Mutating an antibody Fv against a Paraburkholderia pilus assembly protein

The target was a pilus assembly protein from Paraburkholderia: MPAATELGHTFELQAGLSLEQQLQSWAHDAGWTLTWNLTDDWVVPGNKSYGTDFAQAAQQVIEQAANNGADIRADLYSGNRSLVVHQAGAVR

The starting Fv, numbered sequentially along each chain, was: VH: EVQLVESGGGLVQPKGSLKLSCAASGFTFSDYDMNWVRQAPGKGLEWVARIRSKSNNYVTYYADSVKDRFTISRDDSQSMLYLQMNNLKTEDTAMYYCVRTHKGYWGQGTSVTVSS VL: DIQMTQSPASLSASVGETVTITCRASGNSDLFVAWFQQKQGKSPQLLVYNGNKLADGVPSRFSGSGSGTQYSLKINSLQPEDFGSYYCQHNLGDPHTFGGGTKLEIK

Structure prediction before any mutation:
């Protein structure tokens, strides 16, 4: 019988901690490079789970911050396992 | 400077139609999600619709109160956002705002009155 | 289907006082709540986003806080120009919700 469906390692944000530091830790654990191309950072206000895929989880986090008012986006480079967070209007 | 300028509001009878426009300038329009938010006279803010950016395949979302009657669309080449409003009801009477959520830019609004 | 319950609906306070406006999400909410100010006859303006970040040009007497389902906007040392309506908003995605608003009147 094949291995049971992994109830995977879930990427979770912890309240009271830096958003950047947590996303960097997620990236490290997942074997991705996260480039934080901003001078700004945010303190996470509440615990929240985002699932088991780093790229999808990190993009969802950045999209939630952007929809709240930040002028940021995340660009995904799957071939290099790289995610870049930067100002939304910035040229890469 | 970012500017959002709505137009196309007016007086319309129930079951009528109206198309709102929002002219955007001062930013690369295709990079941003855009929204319509309305405010009935003397009432609070109510989100109406959202259209995602080009990189998110222009996916659309609607409030339940307007679903199947309103259509949000955009023309990135002209930096225009639209709201087609069909089968209008008196409860659709409101000031309609064009909104870019990134940095919280709002237009001045365009007024829609649905009355017989 | 998340609703934002904002309180109080109206508030009177004197210049120099500190006021707090609250929003409660009806379920496990998205990551952040934003706060908007609307002066009479004007469009809403973003005040606070992503927890406690101030929008451009917003004075430091404004601050946001919260955890879980409870969120607050605090205005320290209230000024005459602060009167108007205040709205919280949870996520402009799907679903979008605004709180019912708080009308702040200066005594």
């Amino acid at each position: 019988m094949p291995a049971a469906t992994e109830l995977g390692h879930t990427f979770e944000l912890q309240a009271g901690l830096s958003l950047e530091q947590q996303l960097q830790s997620w990236a490290h654990d997942a074997g991705w490079t996260l480039t934080w191309n901003l001078t700004d950072d945010w303190v996470v206000p509440g615990n929240k789970s985002y699932g088991t895929d780093f790229a999808q989880a990190a993009q969802q986090v950045i999209e939630q911050a952007a929809n709240n008012g930040a002028d940021i986006r995340a660009d995904l480079y799957s071939g290099n396992r790289s995610l870049v967070v930067h100002q939304a209007g910035a040229v890469r | 400077e970012v500017q959002l300028v709505e137009s196309g509001g007016g007086l319309v009878q129930p079951k009528g139609s109206l198309k709102l426009s929002c002219a955007a300038s001062g930013f690369t329009f295709s990079d941003y999600d855009m929204n319509w938010v309305r405010q009935a006279p003397g009432k609070g803010l109510e989100w109406v619709a959202r259209i995602r950016s080009k990189s998110n395949n222009y996916v659309t979302y609607y409030a339940d109160s307007v679903k199947d009657r309103f259509t949000i669309s955009r023309d990135d080449s002209q930096s225009m956002l639209y709201l087609q409003m069909n089968n209008l009801k008196t409860e659709d009477t409101a000031m309609y705002y064009c909104v870019r959520t990134h940095k919280g830019y709002w237009g001045q609004g365009t007024s829609v009155t649905v009355s017989s | 289907d998340i609703q934002m319950t904002q309180s109080p609906a109206s508030l009177s306070a004197s210049v120099g006082e500190t006021v707090t406006i609250t929003c409660r999400a009806s379920g496990n909410s998205d990551l952040f709540v934003a706060w908007f100010q609307q002066k009479q006859g004007k469009s809403p303006q973003l005040l606070v986003y992503n927890g406690n970040k101030l929008a451009d040009g917003v004075p430091s007497r404004f601050s946001g806080s919260g955890s879980g389902t409870q969120y607050s906007l605090k205005i320290n040392s209230l000024q005459p120009e602060d009167f108007g309506s205040y709205y919280c908003q949870h996520n402009l995605g799907d679903p979008h919700t605004f709180g019912g608003g708080t009308k702040l009147e200066i005594k």

All structures and binding effects described here were predicted by computation rather than measured.

1. VL L92D, in CDR-L3, was predicted to be harmless, and the starting design remained the running best. Leu92 had no stable contact, whereas aspartate formed a salt bridge with target Lys48 and a hydrogen bond to target Gln64. The cost of stripping water from these polar groups may have offset the new bonds.

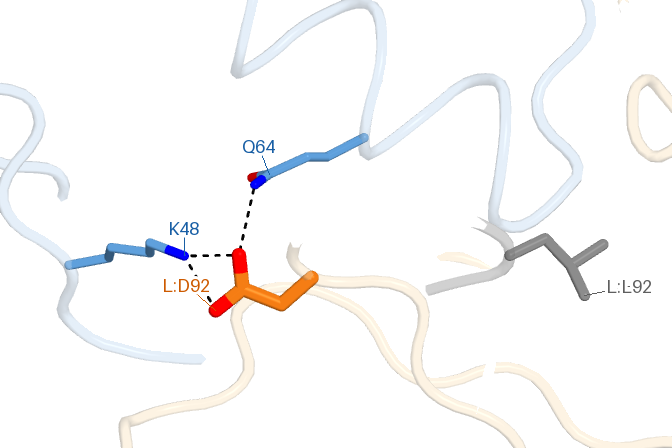
VL L92D beside target Lys48 and Gln64, with the old binder laid onto the new pose, the old side chain gray, the new one orange and target residues blue. Each close-up shows one of several predicted models, with close polar atoms joined by dashes; a bond that most other predictions lack is treated as absent in the text.

2. The framework mutation VL Y49F came out level in the prediction and was not kept. Phenylalanine lay against target Asn68, Gly69 and Ala70 just as tyrosine had, suggesting that the hydroxyl added little in this design.

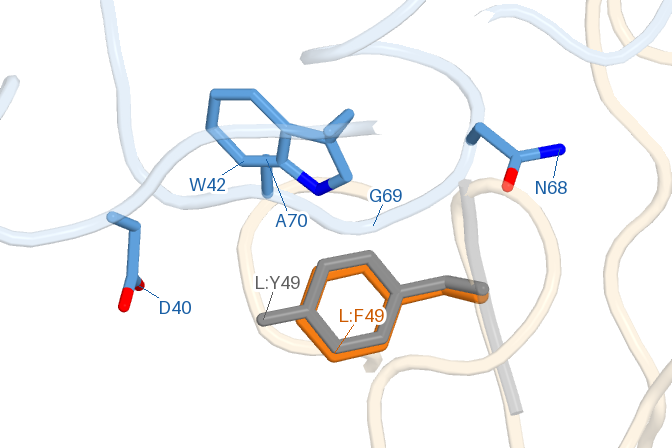
VL Y49F with target Trp42, Asn68, Gly69 and Ala70.

3. VL N50R, in CDR-L2, was expected to hurt badly and was dropped. Asn50 had nestled against target Trp42 and Ala65, hydrogen bonding to the latter's backbone. With arginine, the complex could not be modelled reliably. A long, charged side chain probably suited this largely nonpolar spot poorly.

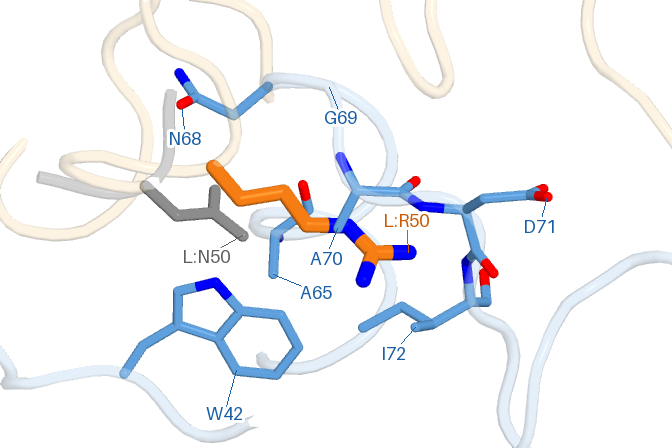
VL N50R laid onto the earlier pose, near target Trp42, Ala65 and Asn68.

4. VL Y49M left predicted binding about the same, so the running best stood. Methionine retained the contacts with target Gly69 and Ala70 but lost Asn68, while VL Asn52 and Asn91 gained hydrogen bonds to the target backbone. An aromatic ring appeared dispensable here.

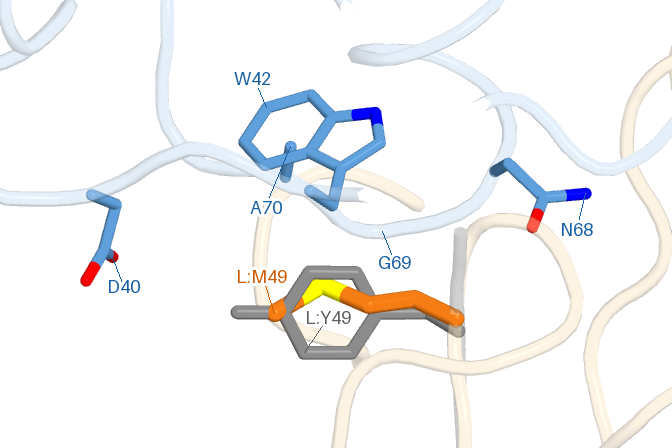
VL Y49M alongside target Trp42, Asn68, Gly69 and Ala70.

5. VH Y32H, in CDR-H1, came out behind in the prediction and was discarded. Tyrosine had rested on target Ala88 and hydrogen bonded to target Asp71 and the Gly89 backbone. The shorter histidine may have been unable to span these partners, though its placement was too uncertain to tell.

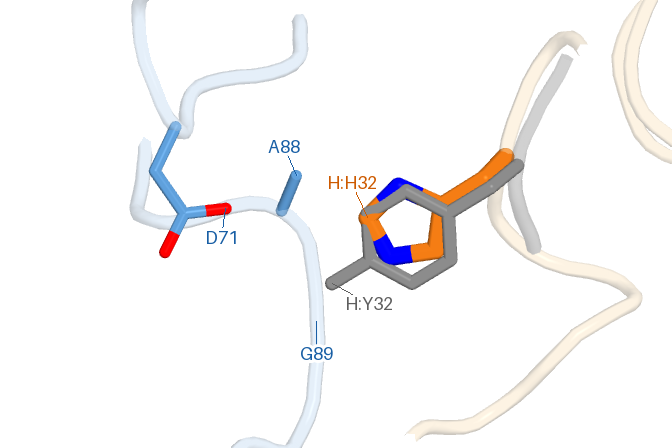
VH Y32H with target Asp71, Ala88 and Gly89.

6. VL N91I, in CDR-L3, was predicted to be harmful and was set aside. Asn91 had only grazed target Asn67, and the candidate gave no dependable bound structure, so contacts explained little. A branched, nonpolar group may have been unwelcome among the nearby amides.

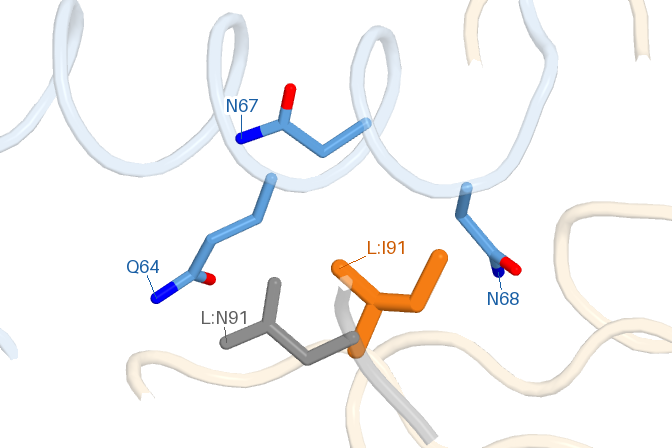
VL N91I near target Gln64, Asn67 and Asn68.

7. In CDR-H3, VH T101Y made little predicted difference and was not adopted. Both threonine and tyrosine leaned on target Asn67. There seemed to be room for a ring, but no reward for it.

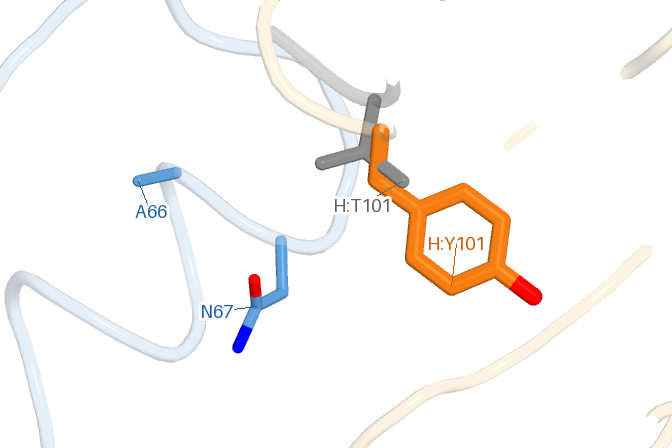
VH T101Y beside target Ala66 and Asn67.

8. VL N50L came out far ahead in the prediction and became the running best. Leucine gave up asparagine's hydrogen bond to target Ala65, but fitted against target Trp42, Ala65 and Asn68 and kept the bond from its own backbone to Asn68. Among other shifts, VL Tyr49 also reached target Trp42. Together with the arginine result, this suggested that the patch preferred a medium-sized hydrophobic group, which is easier to bury than an amide or a charge.

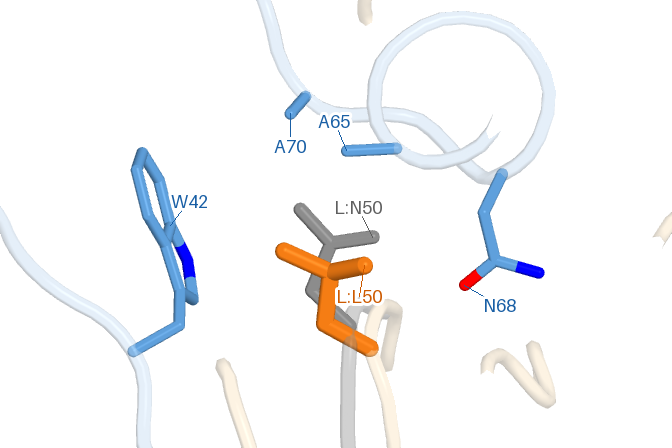
VL N50L among target Trp42, Ala65, Asn68 and Ala70.

9. The CDR-H2 charge reversal VH R50E was expected to hurt and was rejected. Either residue merely brushed target Asn67, so direct contacts did not account for the result. Repulsion was one possibility, since nearby VH Arg52 had paired with acidic target Glu63 in the starting model.

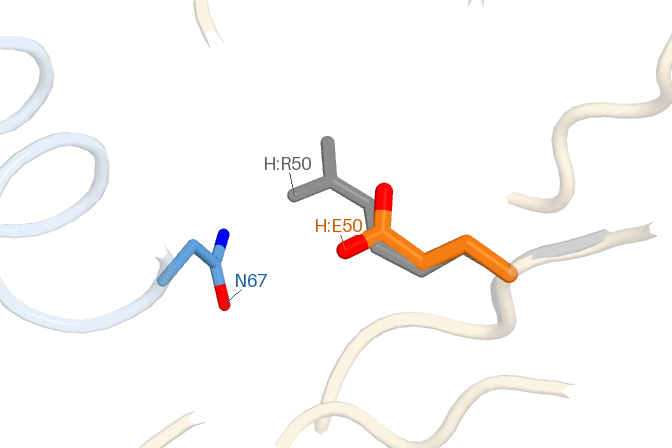
VH R50E with target Asn67.

10. With VH T101G, the candidate fell far behind in the prediction and was dropped. In the running best, threonine sat against target Asn67 and hydrogen bonded to both it and the Ala66 backbone. Glycine hardly reached either. Since tyrosine had been tolerated earlier, the likely problem was having no side chain at all, perhaps compounded by a floppier loop.

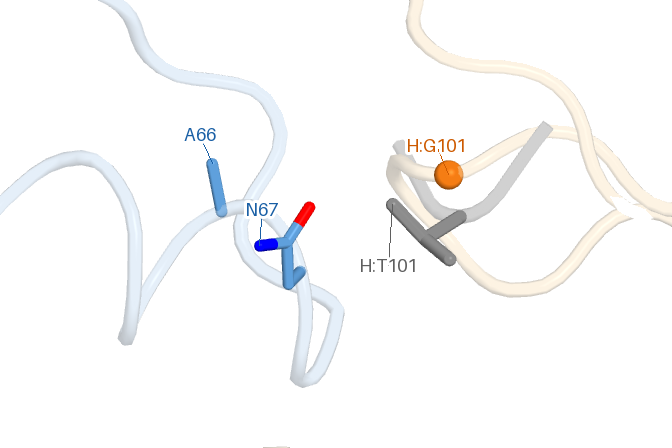
VH T101G next to target Ala66 and Asn67.

11. VL K53R, in CDR-L2, was predicted to be helpful and was carried forward. Arginine preserved lysine's salt bridge to target Asp40 and its contact with Trp42. It also restored a hydrogen bond to the target Asp41 backbone that had disappeared with VL N50L. Its broad guanidinium group plausibly served several partners more easily than lysine's amine.

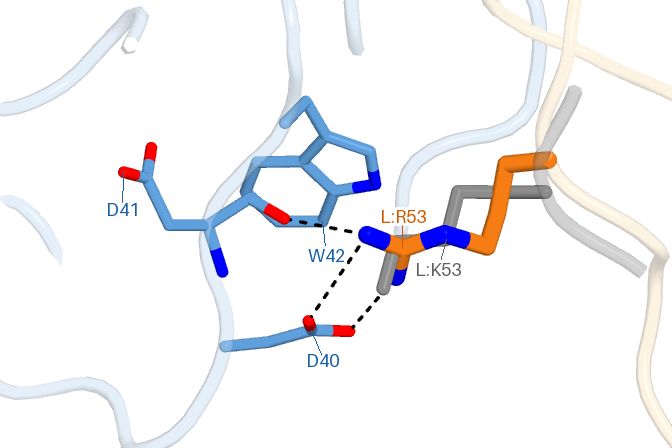
VL K53R with target Asp40, Asp41 and Trp42.

12. VL S29N, in CDR-L1, was expected to help and joined the running best. Asparagine, like serine, made only glancing contact with target Lys48. Next door, however, VL Asp30 settled against target Gly46 and hydrogen bonded to the Asn47 backbone. The benefit may therefore have been indirect, arising from the loop's shape.

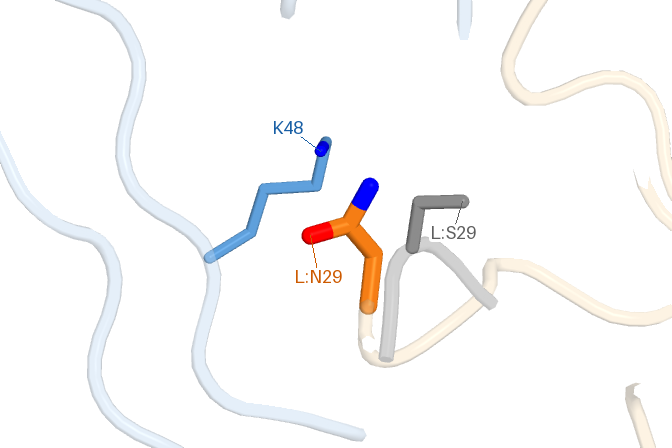
VL S29N near target Lys48.

13. VL L92D+G93D came out ahead in the prediction, and both mutations were kept. Leu92 had by now rested against target Gln64. Asp92 instead bonded to that residue through its own backbone and formed a salt bridge with target Lys48, which VL Asp30 and Phe32 also newly engaged. VL position 93 had no lasting contact before or after. L92D alone had been neutral in the starting design, so the gain could have reflected G93D, the pairing or the changed surroundings.

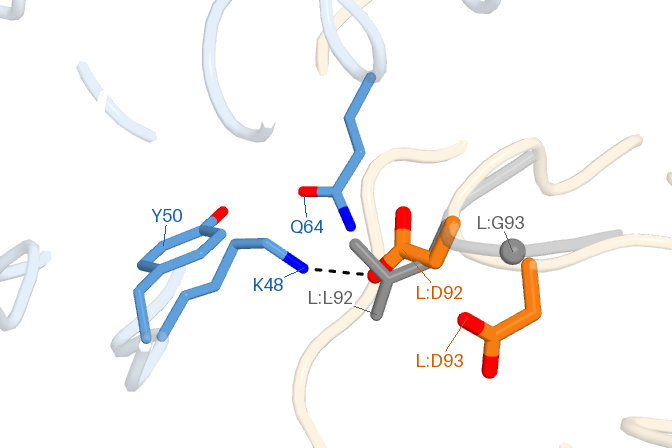
VL L92D+G93D with target Lys48, Tyr50 and Gln64.

14. VL N91G was predicted to be harmful, leaving the running best unchanged. Asn91 now fitted against target Asn67 and Asn68, hydrogen bonding to the former's backbone and to the latter. Glycine scarcely touched them, and new bonds from VH Tyr32 and Arg50 apparently did not compensate. With isoleucine also disfavored, the position seemed to need polarity as well as bulk.

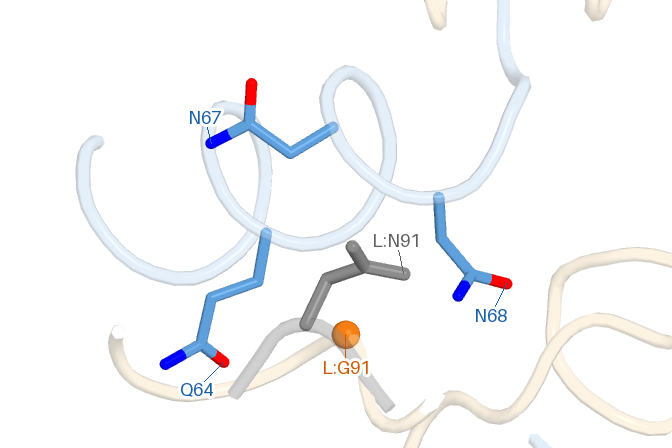
VL N91G beside target Gln64, Asn67 and Asn68.

15. VL V33I+Y49F came out behind in the prediction, and neither mutation was retained. In CDR-L1, isoleucine only skimmed target Asn68, as valine had. Phe49 still covered target Asn68, Gly69 and Ala70 but traded tyrosine's hydrogen bond to Trp42 for simple packing, while VL Asn91 lost its packing against target Asn68. The hydroxyl may have mattered more than in candidate 2, or the larger isoleucine may have nudged its neighbors. The two effects could not be separated.

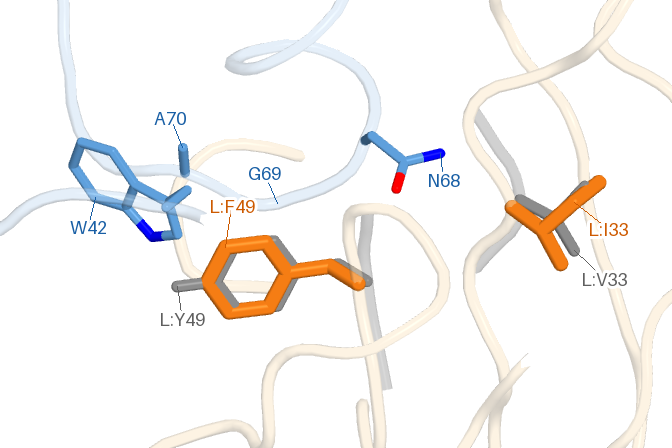
VL V33I+Y49F with target Trp42, Asn68, Gly69 and Ala70.

16. VH F27L, in CDR-H1, was predicted to be harmless but did not displace the running best. Phenylalanine's marginal contact with target Val91 vanished, and VH Asp31 gained a hydrogen bond to the target Gly89 backbone. The mutated position appeared peripheral to the interface.

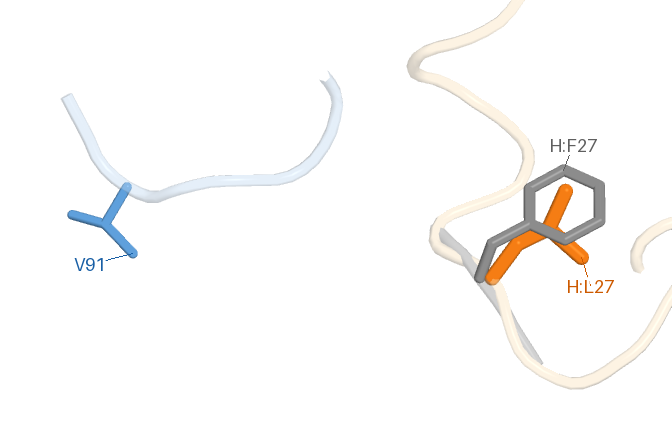
VH F27L near target Val91.

The overall best was candidate 13, carrying VL S29N+N50L+K53R+L92D+G93D. It had a confidently modelled interface and came out far ahead of the start in the prediction: VH: EVQLVESGGGLVQPKGSLKLSCAASGFTFSDYDMNWVRQAPGKGLEWVARIRSKSNNYVTYYADSVKDRFTISRDDSQSMLYLQMNNLKTEDTAMYYCVRTHKGYWGQGTSVTVSS VL: DIQMTQSPASLSASVGETVTITCRASGNNDLFVAWFQQKQGKSPQLLVYLGNRLADGVPSRFSGSGSGTQYSLKINSLQPEDFGSYYCQHNDDDPHTFGGGTKLEIK

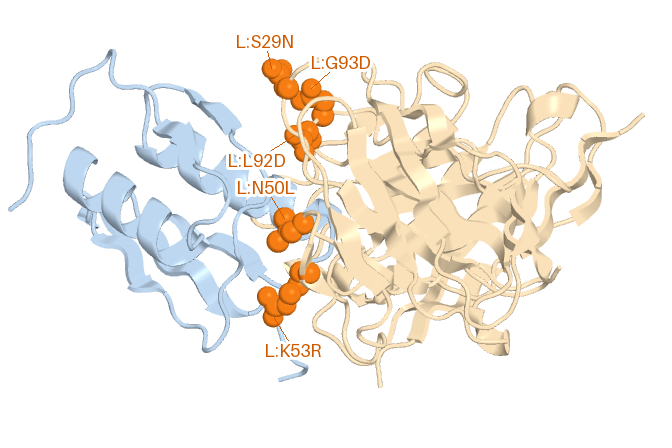
The whole final complex, with the target pale blue, the binder pale orange and side chains that differ from the start as orange spheres.

Against this target, the predictions most strongly favored a medium-sized hydrophobic residue at VL 50, with leucine covering target Trp42 and Ala65. Around it, they favored Arg53 in VL facing target Asp40 and the Asp41 backbone, and the amide of VL Asn91 against target Asn67 and Asn68. Near target Lys48, they preferred VL Asn29 and the acidic pair at VL 92 and 93. VL Phe32, never varied, made broad contact, while VL 49 accepted other large nonpolar residues early on, with none surpassing tyrosine.

In VH, the predictions favored Tyr32 reaching target Ala88 and Gly89, and a side chain at 101 able to meet target Asn67. In the final model, VH Arg50 and Arg52 both paired with target Glu63, VH Asp31 paired with target Arg73, and VH His102 and Lys103 lay against target Asp71, though of these only Arg50 was varied. The changes to avoid, by these predictions, were arginine at VL 50, glutamate at VH 50, histidine at VH 32, isoleucine at VL 91, and glycine at either VL 91 or VH 101.